The target is a DUF4189 domain-containing protein from Burkholderiales.

Target sequence: MNKALRARISVALALSAAASAFAADEPWAVAGQQGLVRLVIVPAALEKDTEAYARQVARLCEPERTCFLNFYTNSTGAPLAVPLPDAISNEATATFRRSTKNGAERFMWSCRMKLQEPCF

Starting minibinder sequence: GEEEELARRVERRAERLYRRLKRRADSLSGDDRDILESVGQQFEEFRRRGRPGARQFLEFIEFVESALQ

Predicted structure:
Amino acid sequence: MNKALRARISVALALSAAASAFAADEPWAVAGQQGLVRLVIVPAALEKDTEAYARQVARLCEPERTCFLNFYTNSTGAPLAVPLPDAISNEATATFRRSTKNGAERFMWSCRMKLQEPCF
Amino acid sequence: GEEEELARRVERRAERLYRRLKRRADSLSGDDRDILESVGQQFEEFRRRGRPGARQFLEFIEFVESALQ
Repeated sequence: MNKALRARISVALALSAAASAFAADEPWAVAGQQGLVRLVIVPAALEKDTEAYARQVARLCEPERTCFLNFYTNSTGAPLAVPLPDAISNEATATFRRSTKNGAERFMWSCRMKLQEPCF
Repeated sequence: GEEEELARRVERRAERLYRRLKRRADSLSGDDRDILESVGQQFEEFRRRGRPGARQFLEFIEFVESALQ
């Protein structure tokens, strides 16, 4: 068992990404909702993994339906509540927006993540 | 400073968006009505909490403005 896992170490970056993909396949916690906006808690290990976000968007949002997601980490372990405690709301990582009206959709990183511009 | 000025600008912009949507409320249905209600809820919460997270709220407002043109 442990040998098989170790023997795949040269593919480990891919297998570490595969292990991250297994974690990303599980639904991320939804702390709650404020209007249309769902508040999603991101596992810390995946906070900068764009493909993991894309898979969760696909799980959480039905195709061709309006979908508003706000993503946060919870490094302090604060209780999930609506409205979010400041400890969580200060850890925004990204947003996803889709409107059925124009077919518009957008994923945007928080500037706090230092990944991409434009950001919020 | 800069963040306070941003927060004030975002508040005014959100208020104008909310008022525009409310004027059309009787003609809105489905997702558009849910968006109006969400804008209202987010705007009132933003004001009530002293305008925290203005950049994130601006991102929401800008998306709604663009999507509903």

All structures and binding effects described here come from computation, not measurement.

The first variant changes binder Glu5 to Arg, and the predicted effect is positive. Neither side chain at this helix 1 position makes steady contact with the target, so direct contacts do not explain the gain. Arg5 is carried forward.

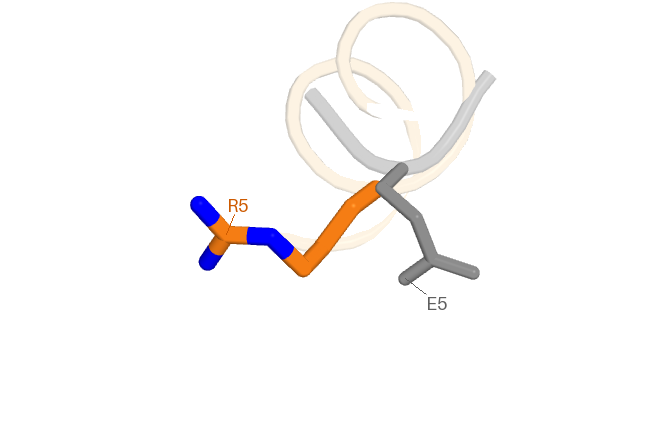
Glu5 to Arg, with the old side chain gray and the new one orange; target residues, blue in these close-ups, are too distant to appear. These views use one predicted model apiece and draw its polar contacts as dashes; the description keeps to bonds found in a majority of the models.

Changing Glu59 to Asn and Phe63 to Leu in helix 3 has a strongly negative predicted effect. Glu59 forms salt bridges with target Arg97 and Arg106, while Phe63 lies across target Phe68, Arg97 to Ser99, Ala104 and Arg106. The variant cannot be placed reliably on the target, perhaps because it gives up both the charge and the broad ring.

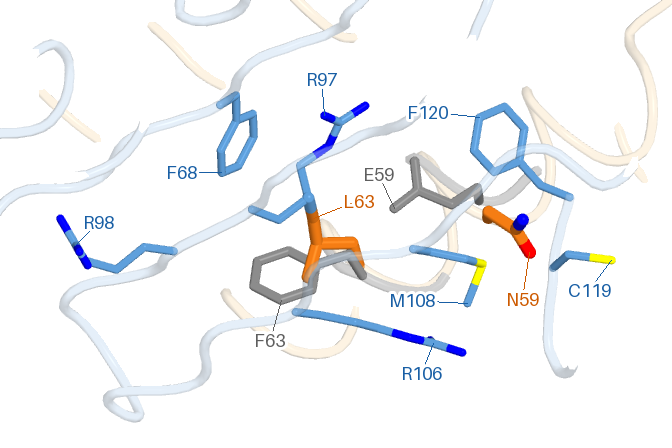
Glu59 to Asn and Phe63 to Leu, with target Phe68, Arg97, Arg106 and Phe120.

For Ile35 to Val in helix 2, the predicted effect is neutral. Isoleucine only grazes target Leu36 and Phe68, whereas valine rests against that Phe68. Binder Asp31 gains a salt bridge to target Arg65, but binder Asp32 loses one to target Lys101, a possibly even trade. Ile35 stays.

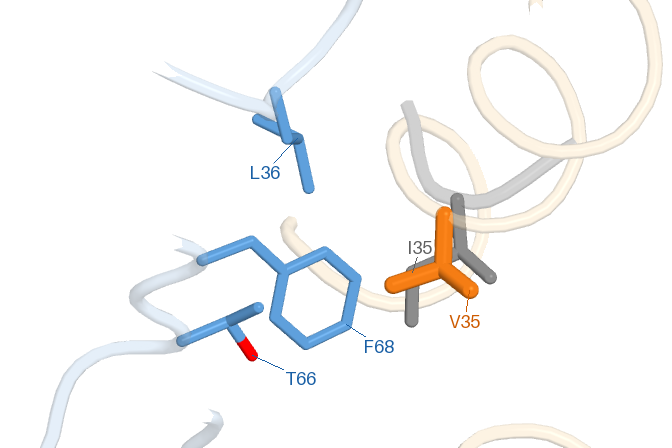
Ile35 to Val, with target Leu36, Thr66 and Phe68.

Asp31 to Asn, Gln41 to Asp and Arg49 to Ser, all in helix 2, give a negative predicted effect. Asn31 keeps the hydrogen bonds to target Thr66 and Thr100, and Asp41 stays against target Gln34. Ser49 loses arginine's contacts with target Ser89 and Asn90, and binder Arg48 loses its salt bridge to target Asp86, which may explain the decline.

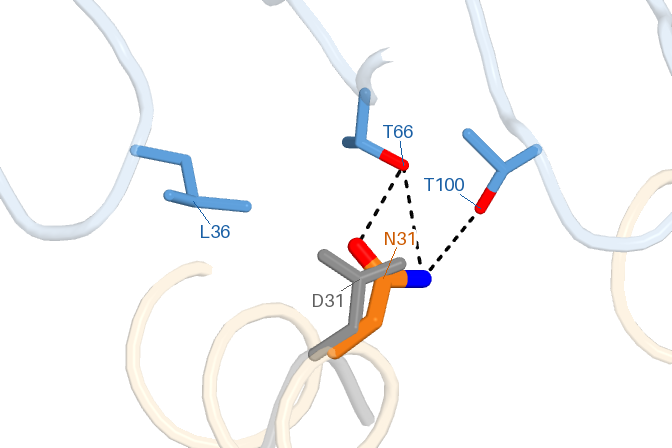
Asp31 to Asn, with target Leu36, Thr66 and Thr100.

With Asp31 to Ser, Gln42 to Gly and Glu59 to Arg, the predicted effect is strongly negative. No dependable binding arrangement emerges. Glycine removes the side chain that meets target Gln34 and Val37 and can destabilize a helix, while Arg59 would face the target's arginines. The individual contributions are unresolved.

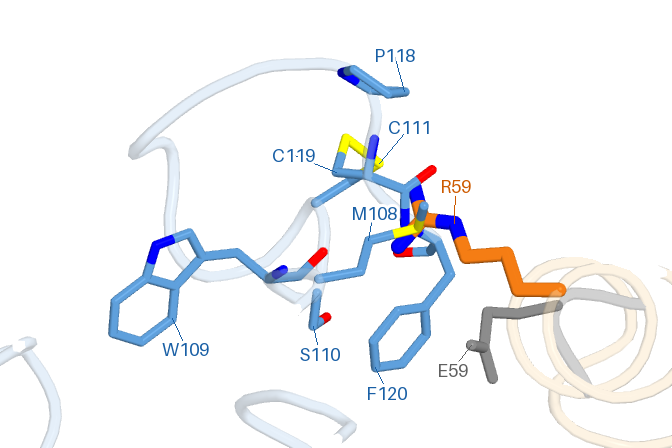
Glu59 to Arg, laid onto the earlier design's pose, with target Met108, Trp109 and Phe120.

Ser38 to Thr, Gly53 to Asn and Ser66 to Lys have a positive predicted effect. In helix 2, Thr38 preserves serine's hydrogen bond to the backbone of target Leu36 and adds contact with target Gly35 and Leu36, plausibly through its extra methyl group. Asn53, in a loop, newly brushes target Ser89 and Asn90, while position 66 remains marginal beside target Asn102. None can be credited alone, and all three enter the running best.

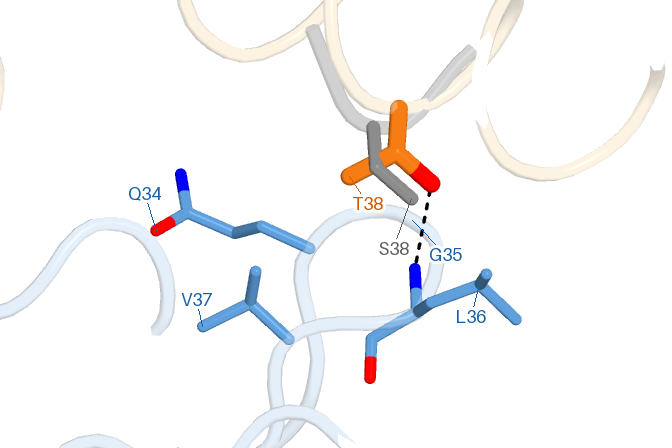
Ser38 to Thr, with target Gln34 through Val37.

The next variant combines Asp34 to Ile, Gln56 to Ile and Lys66 to Asn, with a neutral predicted effect. Position 34 still touches target Leu36, and position 66 stays peripheral. In helix 3, Ile56 exchanges a hydrogen bond to target Tyr72 for contact with target Asn70 and Thr95, which may compensate. None is retained.

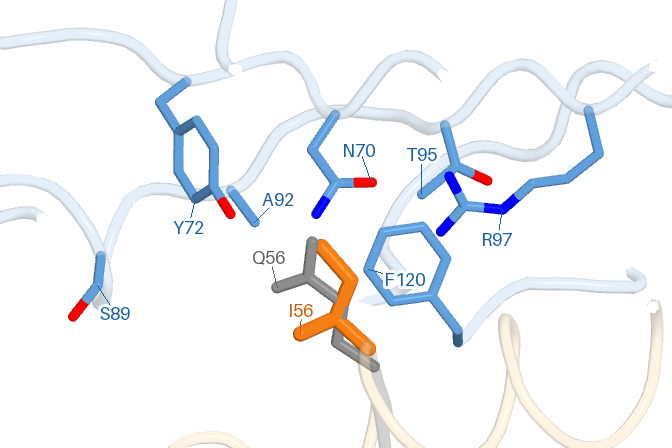
Gln56 to Ile, with target Asn70, Tyr72, Thr95 and Phe120.

Gln41 to Met is also neutral in its predicted effect. Methionine cannot reproduce glutamine's hydrogen bond to the backbone of target Gly35, but it lies along target Gln34 and Gly35, apparently serving about as well. Gln41 remains.

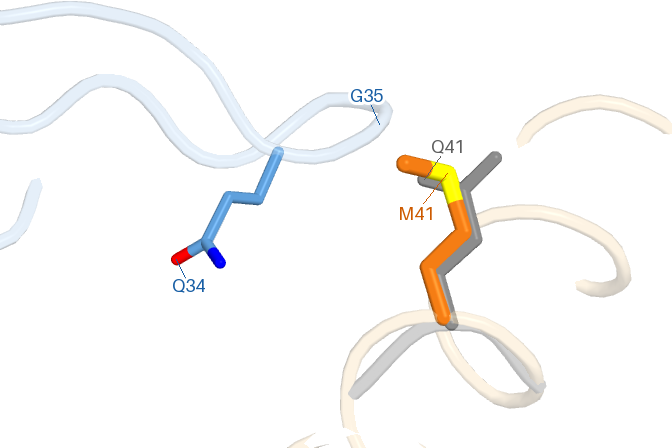
Gln41 to Met, with target Gln34 and Gly35.

When Asn53 changes to Gln and Gln56 to Leu, the predicted effect is negligible. The longer Gln53 reaches target Ser89 and hydrogen-bonds to target Asn90. Leu56 stays against target Phe120 but loses the bond to target Tyr72. Gain and loss may cancel, and the running best stands.

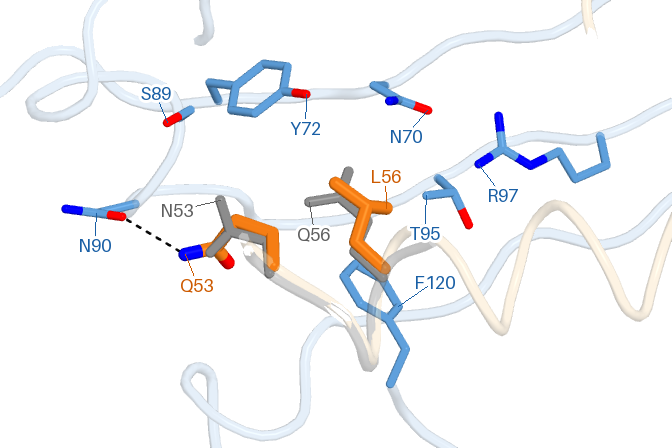
Asn53 to Gln and Gln56 to Leu, with target Tyr72, Ser89, Asn90 and Phe120.

Pairing Gln42 to Arg with Glu59 to Asp produces a negative predicted effect. Arg42 still hydrogen-bonds to target Gln34 but brings positive charge close to target Arg97. Asp59 keeps the salt bridges, yet its shorter side chain no longer fits snugly against target Thr95, Arg97, Arg106 and Phe120. Repulsion, looser packing or both could be responsible.

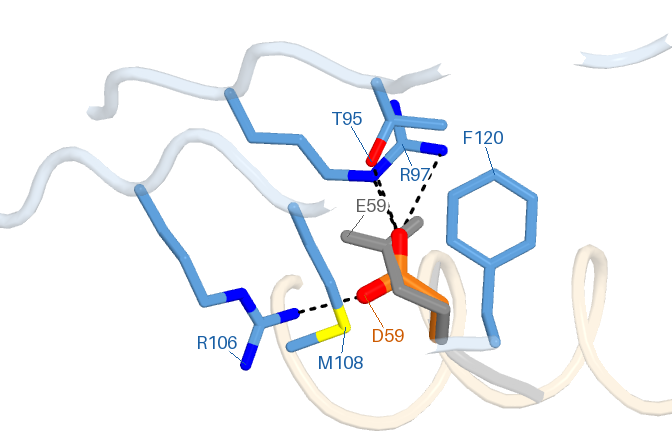
Glu59 to Asp, with target Thr95, Arg97, Arg106 and Phe120.

Ile35 to Val returns alongside Leu68 to Phe, and the predicted effect is positive. Val35 maintains contact with target Phe68, and binder Asp31 again pairs with target Arg65. At the end of helix 3, binder Phe68 settles against target Lys101, which leucine only skims. Since Val35 alone was neutral in an earlier background, the ring's contact with the long lysine side chain is a plausible source of the gain. Both substitutions are carried forward.

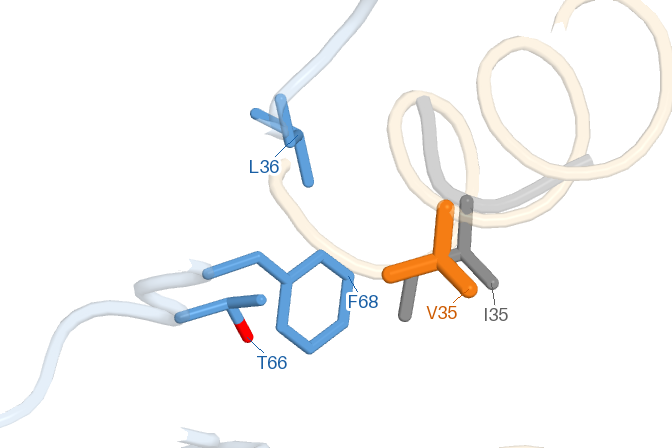
Ile35 to Val, with target Leu36, Thr66 and Phe68.

The predicted effect of Asp31 to Trp with Thr38 to Leu is strongly negative. Trp31 still touches target Thr66 but forfeits the hydrogen bond to its backbone and the salt bridge to target Arg65. Leu38 extends to target Val37 but has no hydroxyl for the backbone of target Leu36. The added bulk appears a poor replacement for these polar contacts.

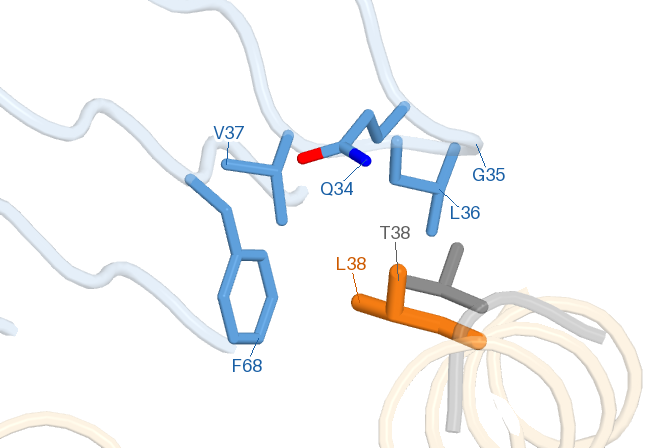
Thr38 to Leu, with target Gly35, Leu36, Val37 and Phe68.

Arg49 to Lys with Glu59 to Lys has a neutral predicted effect. Lys49 loses the salt bridge to target Asp86, and Lys59 leaves target Arg97 and Arg106 to lie against target Met108. The contacts do not explain this tolerance, but it suggests that the Glu59 salt bridges are not indispensable. Neither lysine is kept.

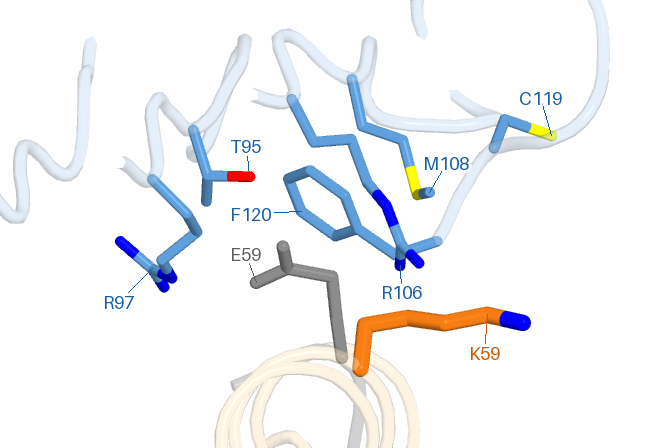
Glu59 to Lys, with target Arg97, Arg106, Met108 and Phe120.

For Gln42 to Glu, Phe60 to Met and Val64 to Trp, the predicted effect is strongly negative. Glu42 loses the hydrogen bond to the backbone of target Gln34. In helix 3, Phe60 spans target Val37, Phe68 and Arg97, whereas Met60 reaches only the arginine. Trp64 gains contact with target Phe68 as binder Val35 loses it, suggesting disturbed packing around that ring.

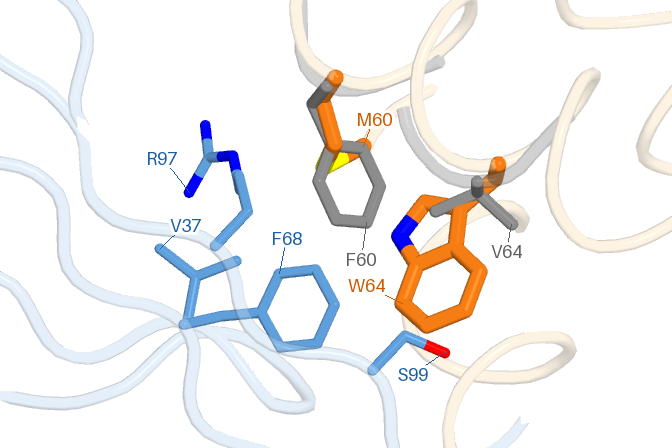
Phe60 to Met and Val64 to Trp, with target Val37, Phe68 and Arg97.

Phe60 to Trp on its own gives a neutral predicted effect. Tryptophan covers the same target Val37, Phe68 and Arg97, so the site seems to accept a larger aromatic ring without rewarding it. Phe60 stays.

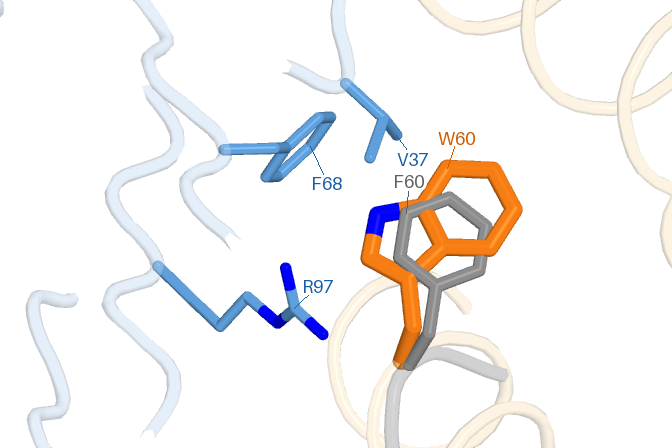
Phe60 to Trp, with target Val37, Phe68 and Arg97.

Together, Asp32 to Tyr, Asp34 to Ile and Asn53 to Thr have a strongly negative predicted effect. Tyr32 and Ile34 still meet target Lys101 and Leu36, respectively, but Thr53 loses the hydrogen bond to target Asn90, and binder Asp31 pulls away from target Thr66. Ile34 was tolerated in an earlier combination, so the lost charge beside the lysine or the change at position 53 is the likelier cause.

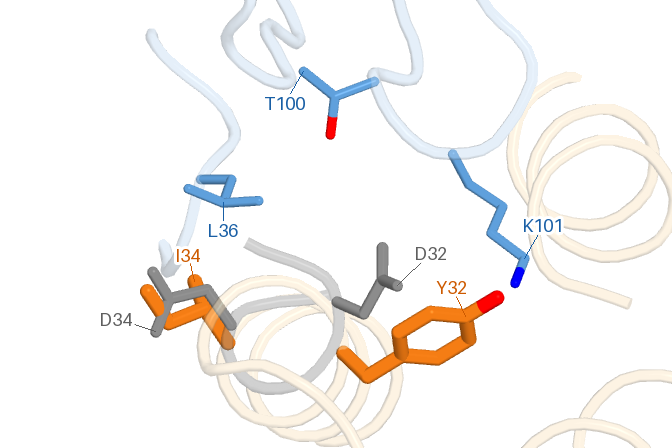
Asp32 to Tyr and Asp34 to Ile, with target Leu36, Thr100 and Lys101.

Thr38 to Tyr, Glu59 to Asp and Phe60 to Gln yield a strongly negative predicted effect. Tyr38 shifts to target Val37 and Phe68, abandoning the hydrogen bond to the backbone of target Leu36. Asp59 holds only target Arg106, and polar Gln60 no longer covers target Val37 and Phe68. Losses on both helices probably add up.

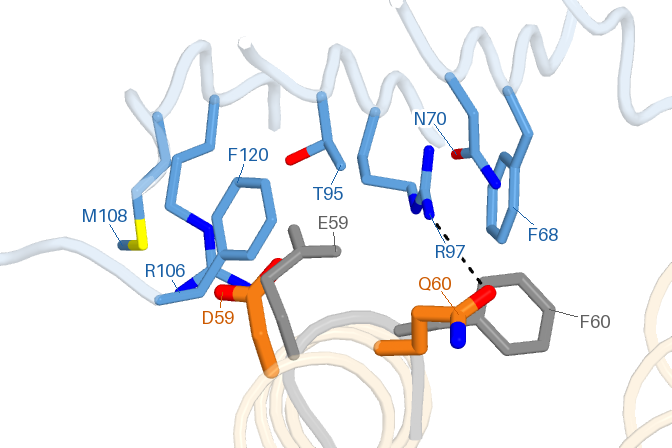
Glu59 to Asp and Phe60 to Gln, with target Phe68, Arg97, Arg106 and Phe120.

The best design overall carries Arg5, Val35, Thr38, Asn53, Lys66 and Phe68. Relative to the start, the predicted effect is strongly positive, and the interface is modelled with confidence.

Final minibinder sequence: GEEERLARRVERRAERLYRRLKRRADSLSGDDRDVLETVGQQFEEFRRRGRPNARQFLEFIEFVEKAFQ

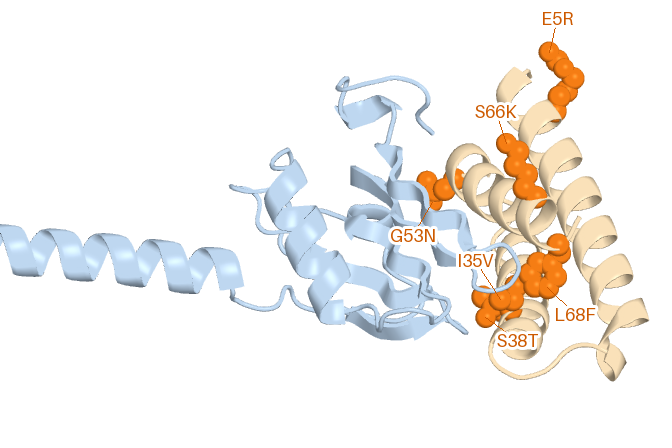
The final complex, with the target pale blue, the binder pale orange and side chains that differ from the start as orange spheres.

The predictions favor a binder that covers the strand surface around target Phe68 and Arg97 with aromatic side chains: Phe or Trp at position 60 and Phe at 63, supported by Val35. Binder Phe68 extends this coverage to target Lys101. Along helix 2, they favor a small hydroxyl-bearing residue at 38 for the backbone of target Leu36, Gln42 for the backbone of target Gln34, and Asp31 and Asp32 near target Arg65 and Lys101. Glu59 complements target Arg97 and Arg106, although lysine is tolerated there alongside Lys49. Position 49 suits a long basic side chain, position 53 an amide near target Asn90, and positions 41 and 56 accept polar or hydrophobic residues.

The predictions disfavor bulky residues at 31 and 38, loss of the rings at 60 and 63, a shortened side chain at 59, and glycine or charge at 42. These cautions all come from combined substitutions, so each is less certain on its own.